The target is a DUF3781 domain-containing protein from Bacteroidota.

Target sequence: METFDNEGVKHNWYKLTSSEYEGEKYKSEILDKICYSDLVYGRINKKLNQQLSKDQIEEMIITIIKETDSSGFNKKGKNIYITNNCRNVRLTINSYTNRIITADKLNNEQQTVNNVNMKQAK

Starting antibody Fv, numbered sequentially along each chain: VH: EVQLVESGGGLVQPGGSLRLSCAASGFDVLYYIIHWVRQAPGKGLEWVASINAYKRKTSYADSVKGRFTISADTSKNTAYLQMNSLRAEDTAVYYCARLDFMMTPTSISFVLLYWGQGTLVTVSS VL: DIQMTQSPSSLSASVGDRVTITCRASQSDDNNYVAWYQQKPGKAPKLLIYSDSILHSGVPSRFSGSRSGTDFTLTISSLQPEDFATYYCQQDNLIYPRTFGQGTKVELK

Computed backbone of the complex, before any changes:
């Protein structure tokens, strides 16, 4: 049921599908509780072909999670996959512990211009 | 429409104190690192301090360590630079800027995309 | 920490000239990348180039960047009136500190 609220803008949110609602719930919980094992930094650097410090990795990860639309959160089994096409990355988070497991590049070079223009502004 | 607006600059005597504000809009200061960068008249850009409100972590340039304190009030979406024991060499335009990153298939760059307009601090007798 | 040393500190040029500005890193590092900023008087810096050679959105194609070892170069192929400004390089693979080059002022001859 889609209804218009007399107050306007906010109530468009209440028309979210079940999967979009779950995505917002995952996003909020992960932003609050994400944690890192000592080994994940090396894995993320290897997967992304980078030599980032722990602080650089954590800043990148939080920003990607914050910027990813709720539709980019997909739970499969024990894991939540966060897919951000504009940043060309997918994050894998354990849904029980909120531990980041890995980060992977998406193989789509055509999005580089759009990533630069759109996601950094928001 | 990310925006940063600095305020609080002015004329102050050596040894005095001043607090600068960086009001943010269009993003949540909790999740982005804010840097203060200053520019003395006719001189280049000098990084001063940084805050990661999410991690509660601060960093300072050696030239200001012990005299300046960076903080954030996430409920007001504002970062602050408390400047104590001011010296003539602290005279500068002070900018706040938001750290962002750019990704390509082969690299990640951390850049300052969004800057405020700057606020002038003059330390003079 | 890596220090960025720019040269020249200033230059005079005419509209249409090819302008080259160099930024040298204090040490060799495969992970060192450079961003370039443009600053006009009374204004905040604005990003031109990141990752040595990638143009930021909306930056004219007359700007280009390159690297050779520890030397990073910003080139303006045909200087326009709006390009008279001060240019800064910055190491862009770090969160802290935010080391800038000393700046290169490009002035009308």
């Amino acid at each position: 049921m889609e209804t218009f609220d007399n107050e306007g803008v906010k109530h468009n949110w209440y028309k979210l599908t079940s999967s979009e609602y779950e995505g917002e719930k995952y996003k909020s919980e992960i932003l609050d509780k994400i944690c890192y094992s000592d080994l994940v930094y090396g894995r993320i650097n290897k997967k992304l072909n980078q030599q980032l410090s722990k602080d650089q990795i954590e800043e990148m990860i939080i920003t990607i999670i914050k910027e990813t639309d709720s539709s980019g959160f997909n739970k499969k089994g024990k894991n939540i996959y966060i897919t951000n096409n504009c940043r060309n990355v997918r994050l894998t988070i354990n849904s029980y512990t909120n531990r980041i497991i890995t980060a992977d590049k998406l193989n789509n070079e055509q999005q580089t211009v759009n990533n630069v223009n759109m996601k950094q502004a928001k | 429409e990310v925006q940063l607006v600095e305020s609080g600059g002015g004329l102050v005597q050596p040894g005095g104190s001043l607090r600068l504000s960086c009001a943010a809009s269009g993003f949540d200061v909790l999740y982005y690192i804010i840097h203060w960068v200053r520019q003395a008249p006719g001189k280049g850009l000098e990084w001063v301090a940084s805050i990661n409100a999410y991690k509660r972590k601060t960093s300072y340039a050696d030239s200001v360590k012990g005299r300046f304190t960076i903080s954030a009030d996430t409920s007001k979406n504002t970062a602050y630079l408390q400047m104590n024991s001011l010296r003539a060499e602290d005279t500068a335009v002070y900018y706040c800027a938001r750290l962002d990153f750019m990704m390509t298939p082969t690299s990640i760059s951390f850049v300052l995309l969004y800057w405020g307009q700057g606020t002038l601090v003059t330390v003079s007798s | 920490d890596i220090q960025m040393t720019q040269s020249p500190s200033s230059l005079s040029a005419s509209v249409g000239d090819r302008v080259t500005i160099t930024c040298r890193a204090s040490q060799s590092d495969d992970n060192n990348y450079v961003a370039w900023y443009q600053q006009k008087p009374g204004k905040a810096p604005k990003l031109l180039i990141y990752s040595d050679s990638i143009l930021h959105s909306g930056v004219p194609s007359r700007f280009s960047g390159s690297r050779s070892g520890t030397d990073f170069t910003l080139t303006i192929s045909s200087l326009q009136p709006e390009d008279f400004a001060t240019y800064y390089c910055q190491q862009d693979n770090l969160i802290y500190p935010r080391t800038f080059g000393q700046g290169t002022k490009v002035e009308l001859k």

All structures and outcomes here are computed, and none has been checked by experiment.

The first candidate makes the swap VH I108V in CDR-H3, where isoleucine rests against the target's Q50, L52 and M60. It is a better predicted binder and becomes the current lead. Valine keeps Q50 and L52 but gives up M60, while VL I95 gains contact with target D55. A shorter branched side chain may let the neighbouring loops settle more comfortably.

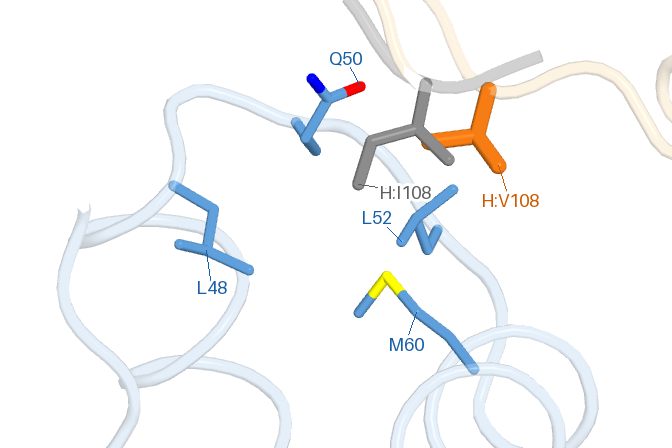
VH I108V beside target Q50, L52 and M60, with the old side chain gray, the new one orange and target residues blue. Throughout, dashed lines are the polar contacts of just the one model drawn; some don't hold up in repeat predictions, and the text doesn't count them.

The next candidate combines VH Y31I and Y32L in CDR-H1 with VH K55H in CDR-H2. In the current lead, Y31 lies against target L31, I62 and K66, Y32 hydrogen-bonds to E67, and K55 forms salt bridges with D55 and E58. The result is a far poorer predicted binder and is discarded. VH I31 retains only K66, L32 meets T63 but cannot hydrogen-bond to E67, and H55 loses the salt bridges. Any of these losses could contribute.

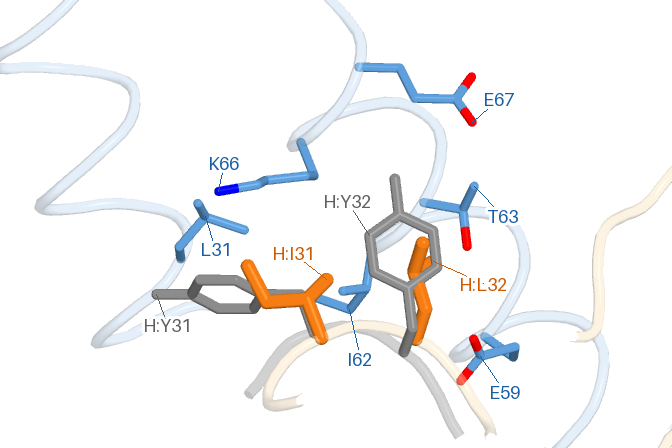
VH Y31I and Y32L with target L31, I62, T63, K66 and E67.

VH N52S and K55R are tried together in CDR-H2, where N52 only grazes target E59 and K55 pairs with D55 and E58. This gives a better predicted binder, and both swaps are kept. Serine hydrogen-bonds to E59, while arginine preserves the salt bridges and lies along all of this acidic helical patch. Elsewhere, VH Y32 gains target T63 and VL I95 loses D55. A hydroxyl and a broad cationic group both suit carboxylates, though their contributions cannot be separated.

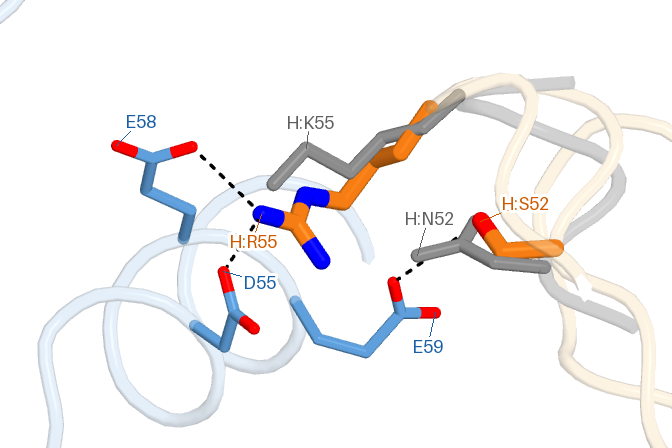
VH N52S and K55R with target D55, E58 and E59.

VH S107T alters a CDR-H3 residue whose backbone hydrogen-bonds to Q50 in a target loop. As a predicted binder the candidate is about level with the current lead, which stays. Threonine makes the same bond, so its extra methyl group seems to matter little.

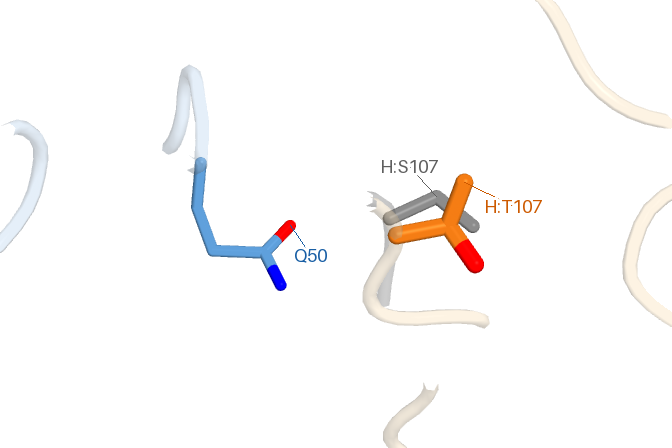
VH S107T beside target Q50.

One position earlier, VH T106L replaces a threonine that brushes target N49 and Q50. Again the predicted binder is no better or poorer, and the swap is dropped. Leucine reaches target M118 and, in a shifted pose, VH V108 meets M60, but the backbone hydrogen bonds from VH P105 to K105 and VH S107 to Q50 disappear. The gains and losses may cancel.

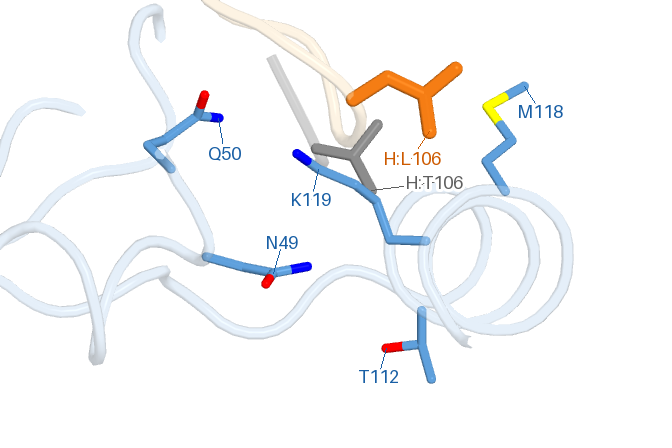
VH T106L with target N49, Q50 and M118.

Another candidate pairs VH R55S with VL N31K in CDR-L1. The arginine forms salt bridges with target D55 and E58, and the asparagine hydrogen-bonds to Q51. The pair yields a comparable predicted binder and is not retained. The pose moves, VH S55 hydrogen-bonds to E59, and VL K31 both bonds to and leans on Q51. These contacts may compensate for the missing salt bridges, which appear dispensable in this combination.

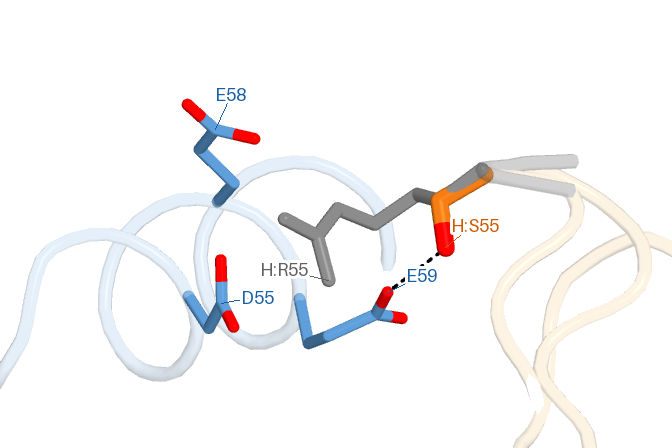
VH R55S with target D55, E58 and E59.

VH S107K comes with VL I54P in CDR-L2. The serine binds target Q50 through its backbone, whereas the isoleucine has no lasting target contact. Little separates this predicted binder from the current lead, which stands. Lysine keeps the backbone bond and proline stays clear of the target, so neither side chain seems to add anything.

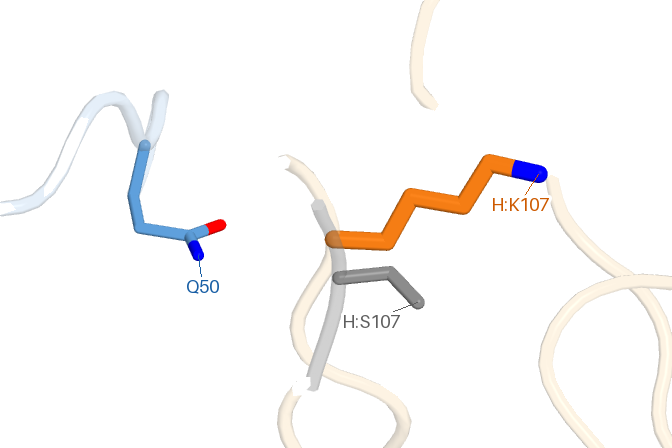
VH S107K beside target Q50.

VH Y31R, on its own, replaces the ring lying against target L31 and K66. It makes a much poorer predicted binder and is set aside. Arginine touches only K66, the pose shifts, and contacts from VH Y32 to T63 and VH R55 to D55 are lost. A flexible cation is probably a poor substitute for a ring that covers a leucine and sits beside a lysine.

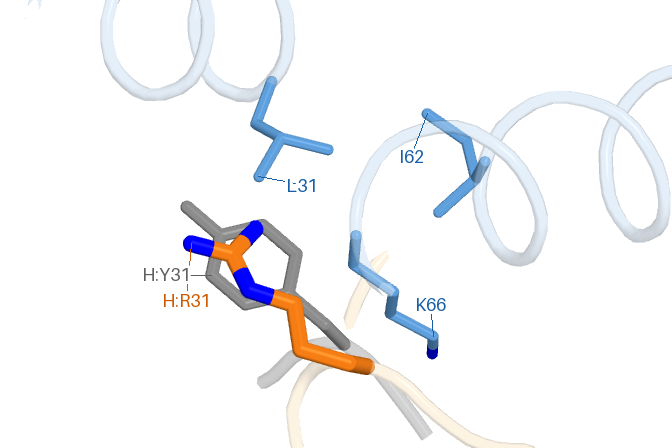
VH Y31R with target L31, I62 and K66.

In CDR-H2, VH K57I removes a lysine that forms a salt bridge with target D55. The candidate is an essentially equivalent predicted binder, leaving the current lead in place. Isoleucine scarcely reaches D55. The bridge may be expendable because VH R55 already pairs with that aspartate.

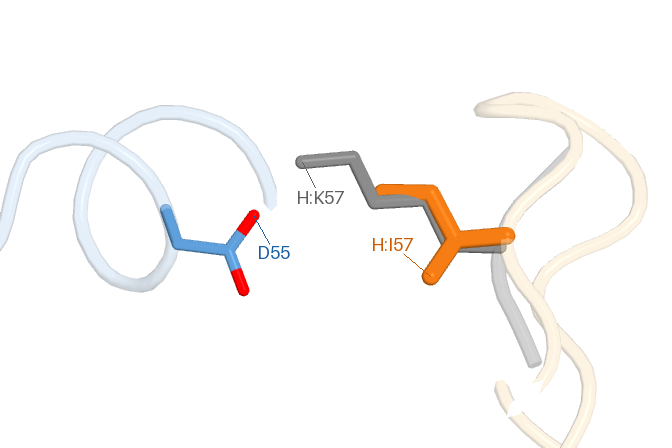
VH K57I beside target D55.

VH Y54N in CDR-H2 is combined with VH T106I. The tyrosine hydrogen-bonds to the backbone of target L31 and rests on I62, while the threonine lightly touches N49 and Q50. A poorer predicted binder results, and neither swap is kept. In the altered pose, asparagine only skims E59 and I62, and isoleucine remains marginal near N49, Q50 and K119. Losing the tyrosine's reach is the likelier cause, although that swap is not tested alone.

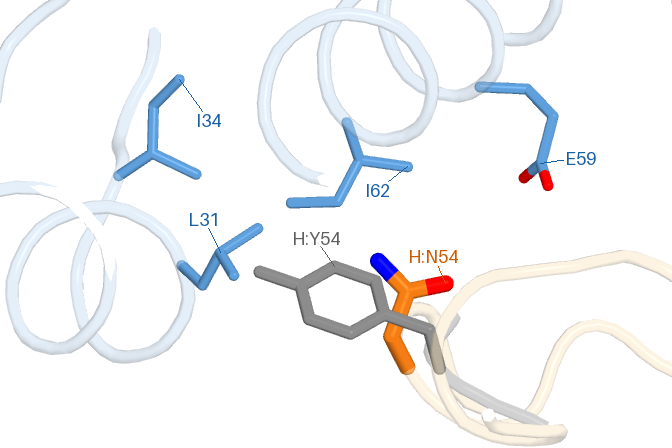
VH Y54N with target L31, E59 and I62.

VL Y33M changes a CDR-L1 residue with no persistent target contact. The outcome is a similar predicted binder, so the current lead is unchanged. Methionine does not engage the target either, which probably explains the indifference.

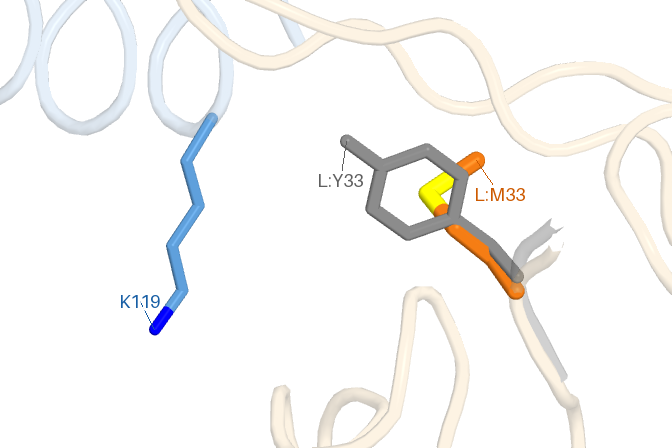
VL Y33M with target K119.

VH R55Q and K57H together replace the arginine paired with target D55 and E58 and the lysine paired with D55. This candidate, a far poorer predicted binder, is abandoned. Glutamine makes only glancing contact with the acidic patch and histidine has no stable contact, although the shifted pose brings VH V108 onto M60 and VH F110 onto L52. Earlier candidates tolerate losing either charge, so the trouble may be losing both without a replacement hydrogen bond.

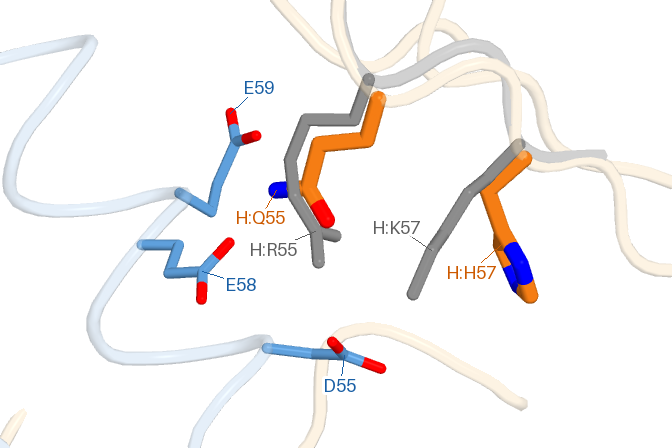
VH R55Q and K57H with target D55, E58 and E59.

A further candidate carries VH M102F and T106N in CDR-H3 and VL P97W in CDR-L3. Of the old residues, only T106 approaches the target, brushing N49 and Q50. The combination is a better predicted binder and takes over as the current lead. The new side chains add no direct contacts, but the pose shifts: VH D28 forms a salt bridge with target K66, the VH Y31 backbone hydrogen-bonds to T63, and VH V108 meets M60, while VH K57 loses its bridge to D55. The benefit is probably indirect, perhaps through loop shape, and cannot be assigned to one swap.

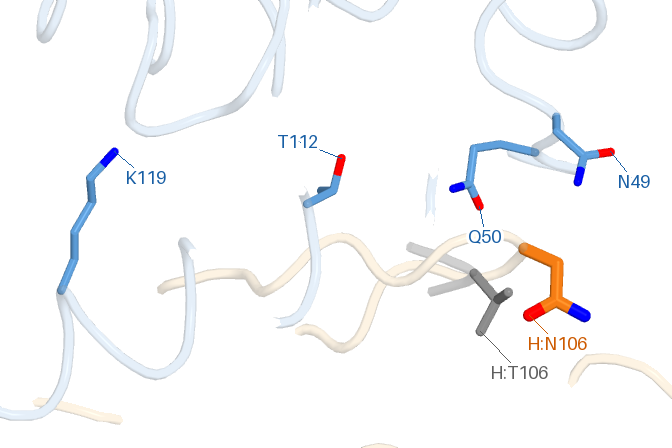
VH T106N with target N49 and Q50.

VH Y31F and Y54M are joined by VL Y50H in the framework. Y31 covers target L31, I62 and K66 and bonds to T63 through its backbone, Y54 bonds to the L31 backbone and touches I62, and Y50 lies off the interface. The predicted binder is much poorer, and the swaps are rejected. Phenylalanine preserves the packing but not the T63 bond, methionine merely grazes L31, and histidine stays out of contact. Also lost are the links from VH D28 to K66, VH Y32 to E67 through packing, and VH S52 to E59. The VH tyrosines may help seat both loops, so a ring at VH position 31 does not by itself secure the fit.

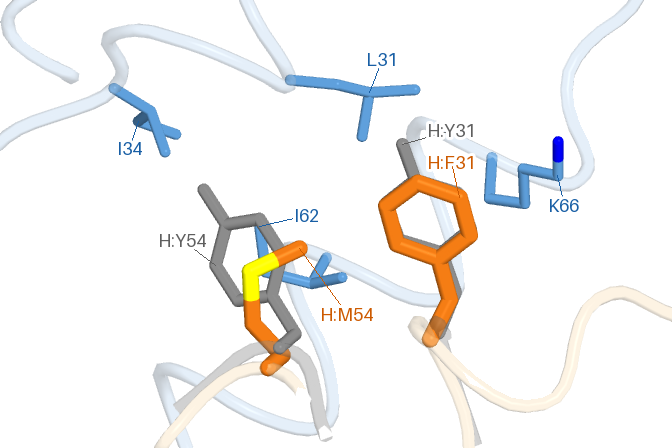
VH Y31F and Y54M with target L31, I62 and K66.

VH S107Q is paired with VL S57T in CDR-L2. The VH serine has its backbone bond to target Q50, and the VL serine has no regular contact. Neither a better nor a poorer predicted binder emerges, and the current lead is retained. Glutamine only brushes Q50, threonine brushes A121, and VH P105 loses its backbone bonds to N49 and K105. The contacts do not explain why these losses cost so little.

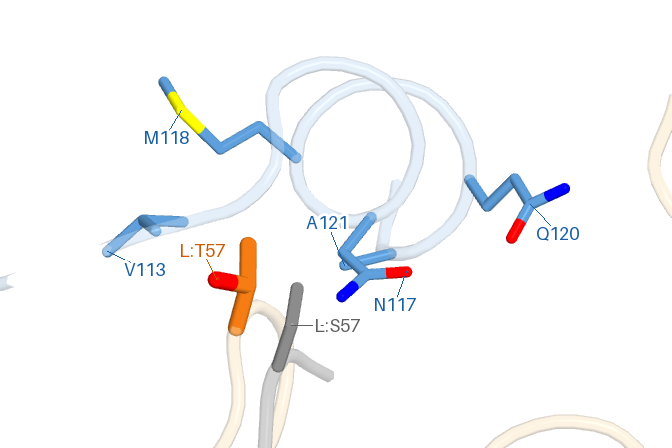
VL S57T with target M118, Q120 and A121.

The best design overall carries VH N52S, K55R, M102F, T106N and I108V with VL P97W. It is a far better predicted binder than the start, and its interface is modelled with confidence.

Final sequence: VH: EVQLVESGGGLVQPGGSLRLSCAASGFDVLYYIIHWVRQAPGKGLEWVASISAYRRKTSYADSVKGRFTISADTSKNTAYLQMNSLRAEDTAVYYCARLDFFMTPNSVSFVLLYWGQGTLVTVSS VL: DIQMTQSPSSLSASVGDRVTITCRASQSDDNNYVAWYQQKPGKAPKLLIYSDSILHSGVPSRFSGSRSGTDFTLTISSLQPEDFATYYCQQDNLIYWRTFGQGTKVELK

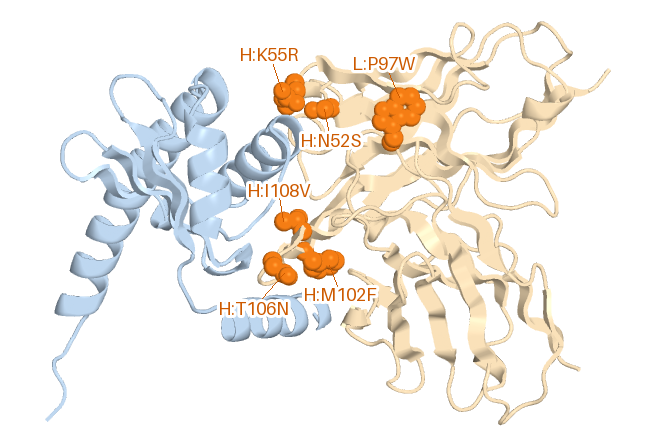
The final complex, with the target pale blue, the binder pale orange and side chains that differ from the start as orange spheres.

Against this target, the predictions favor a binder that follows the helix from D55 to E67 with matching chemistry. Around target L31, I62, K66 and E67, they favor tyrosines at VH 31, 32 and 54, with an acid at VH 28 pairing with K66. Every candidate that replaces one of these tyrosines is a poorer predicted binder, though only Y31R is tested alone. The acidic patch of D55, E58 and E59 suits cations and hydrogen-bond donors, such as VH R55 and S52, with VL I95 and Y96 alongside.

In CDR-H3, the modelled interface places hydrophobic VH F101, M103, V108 and F110 over target L48, L52, M60, I64 and V89, and pairs VH D100 with R87. Of these, only position 108 is varied, and valine is preferred to isoleucine. VH 106 and 107 and VL 33 appear tolerant, while changes outside direct contact may help by adjusting the pose. The predictions argue most clearly against arginine at VH 31, stripping away the interface tyrosines, and removing the positive charges at VH 55 and 57 together.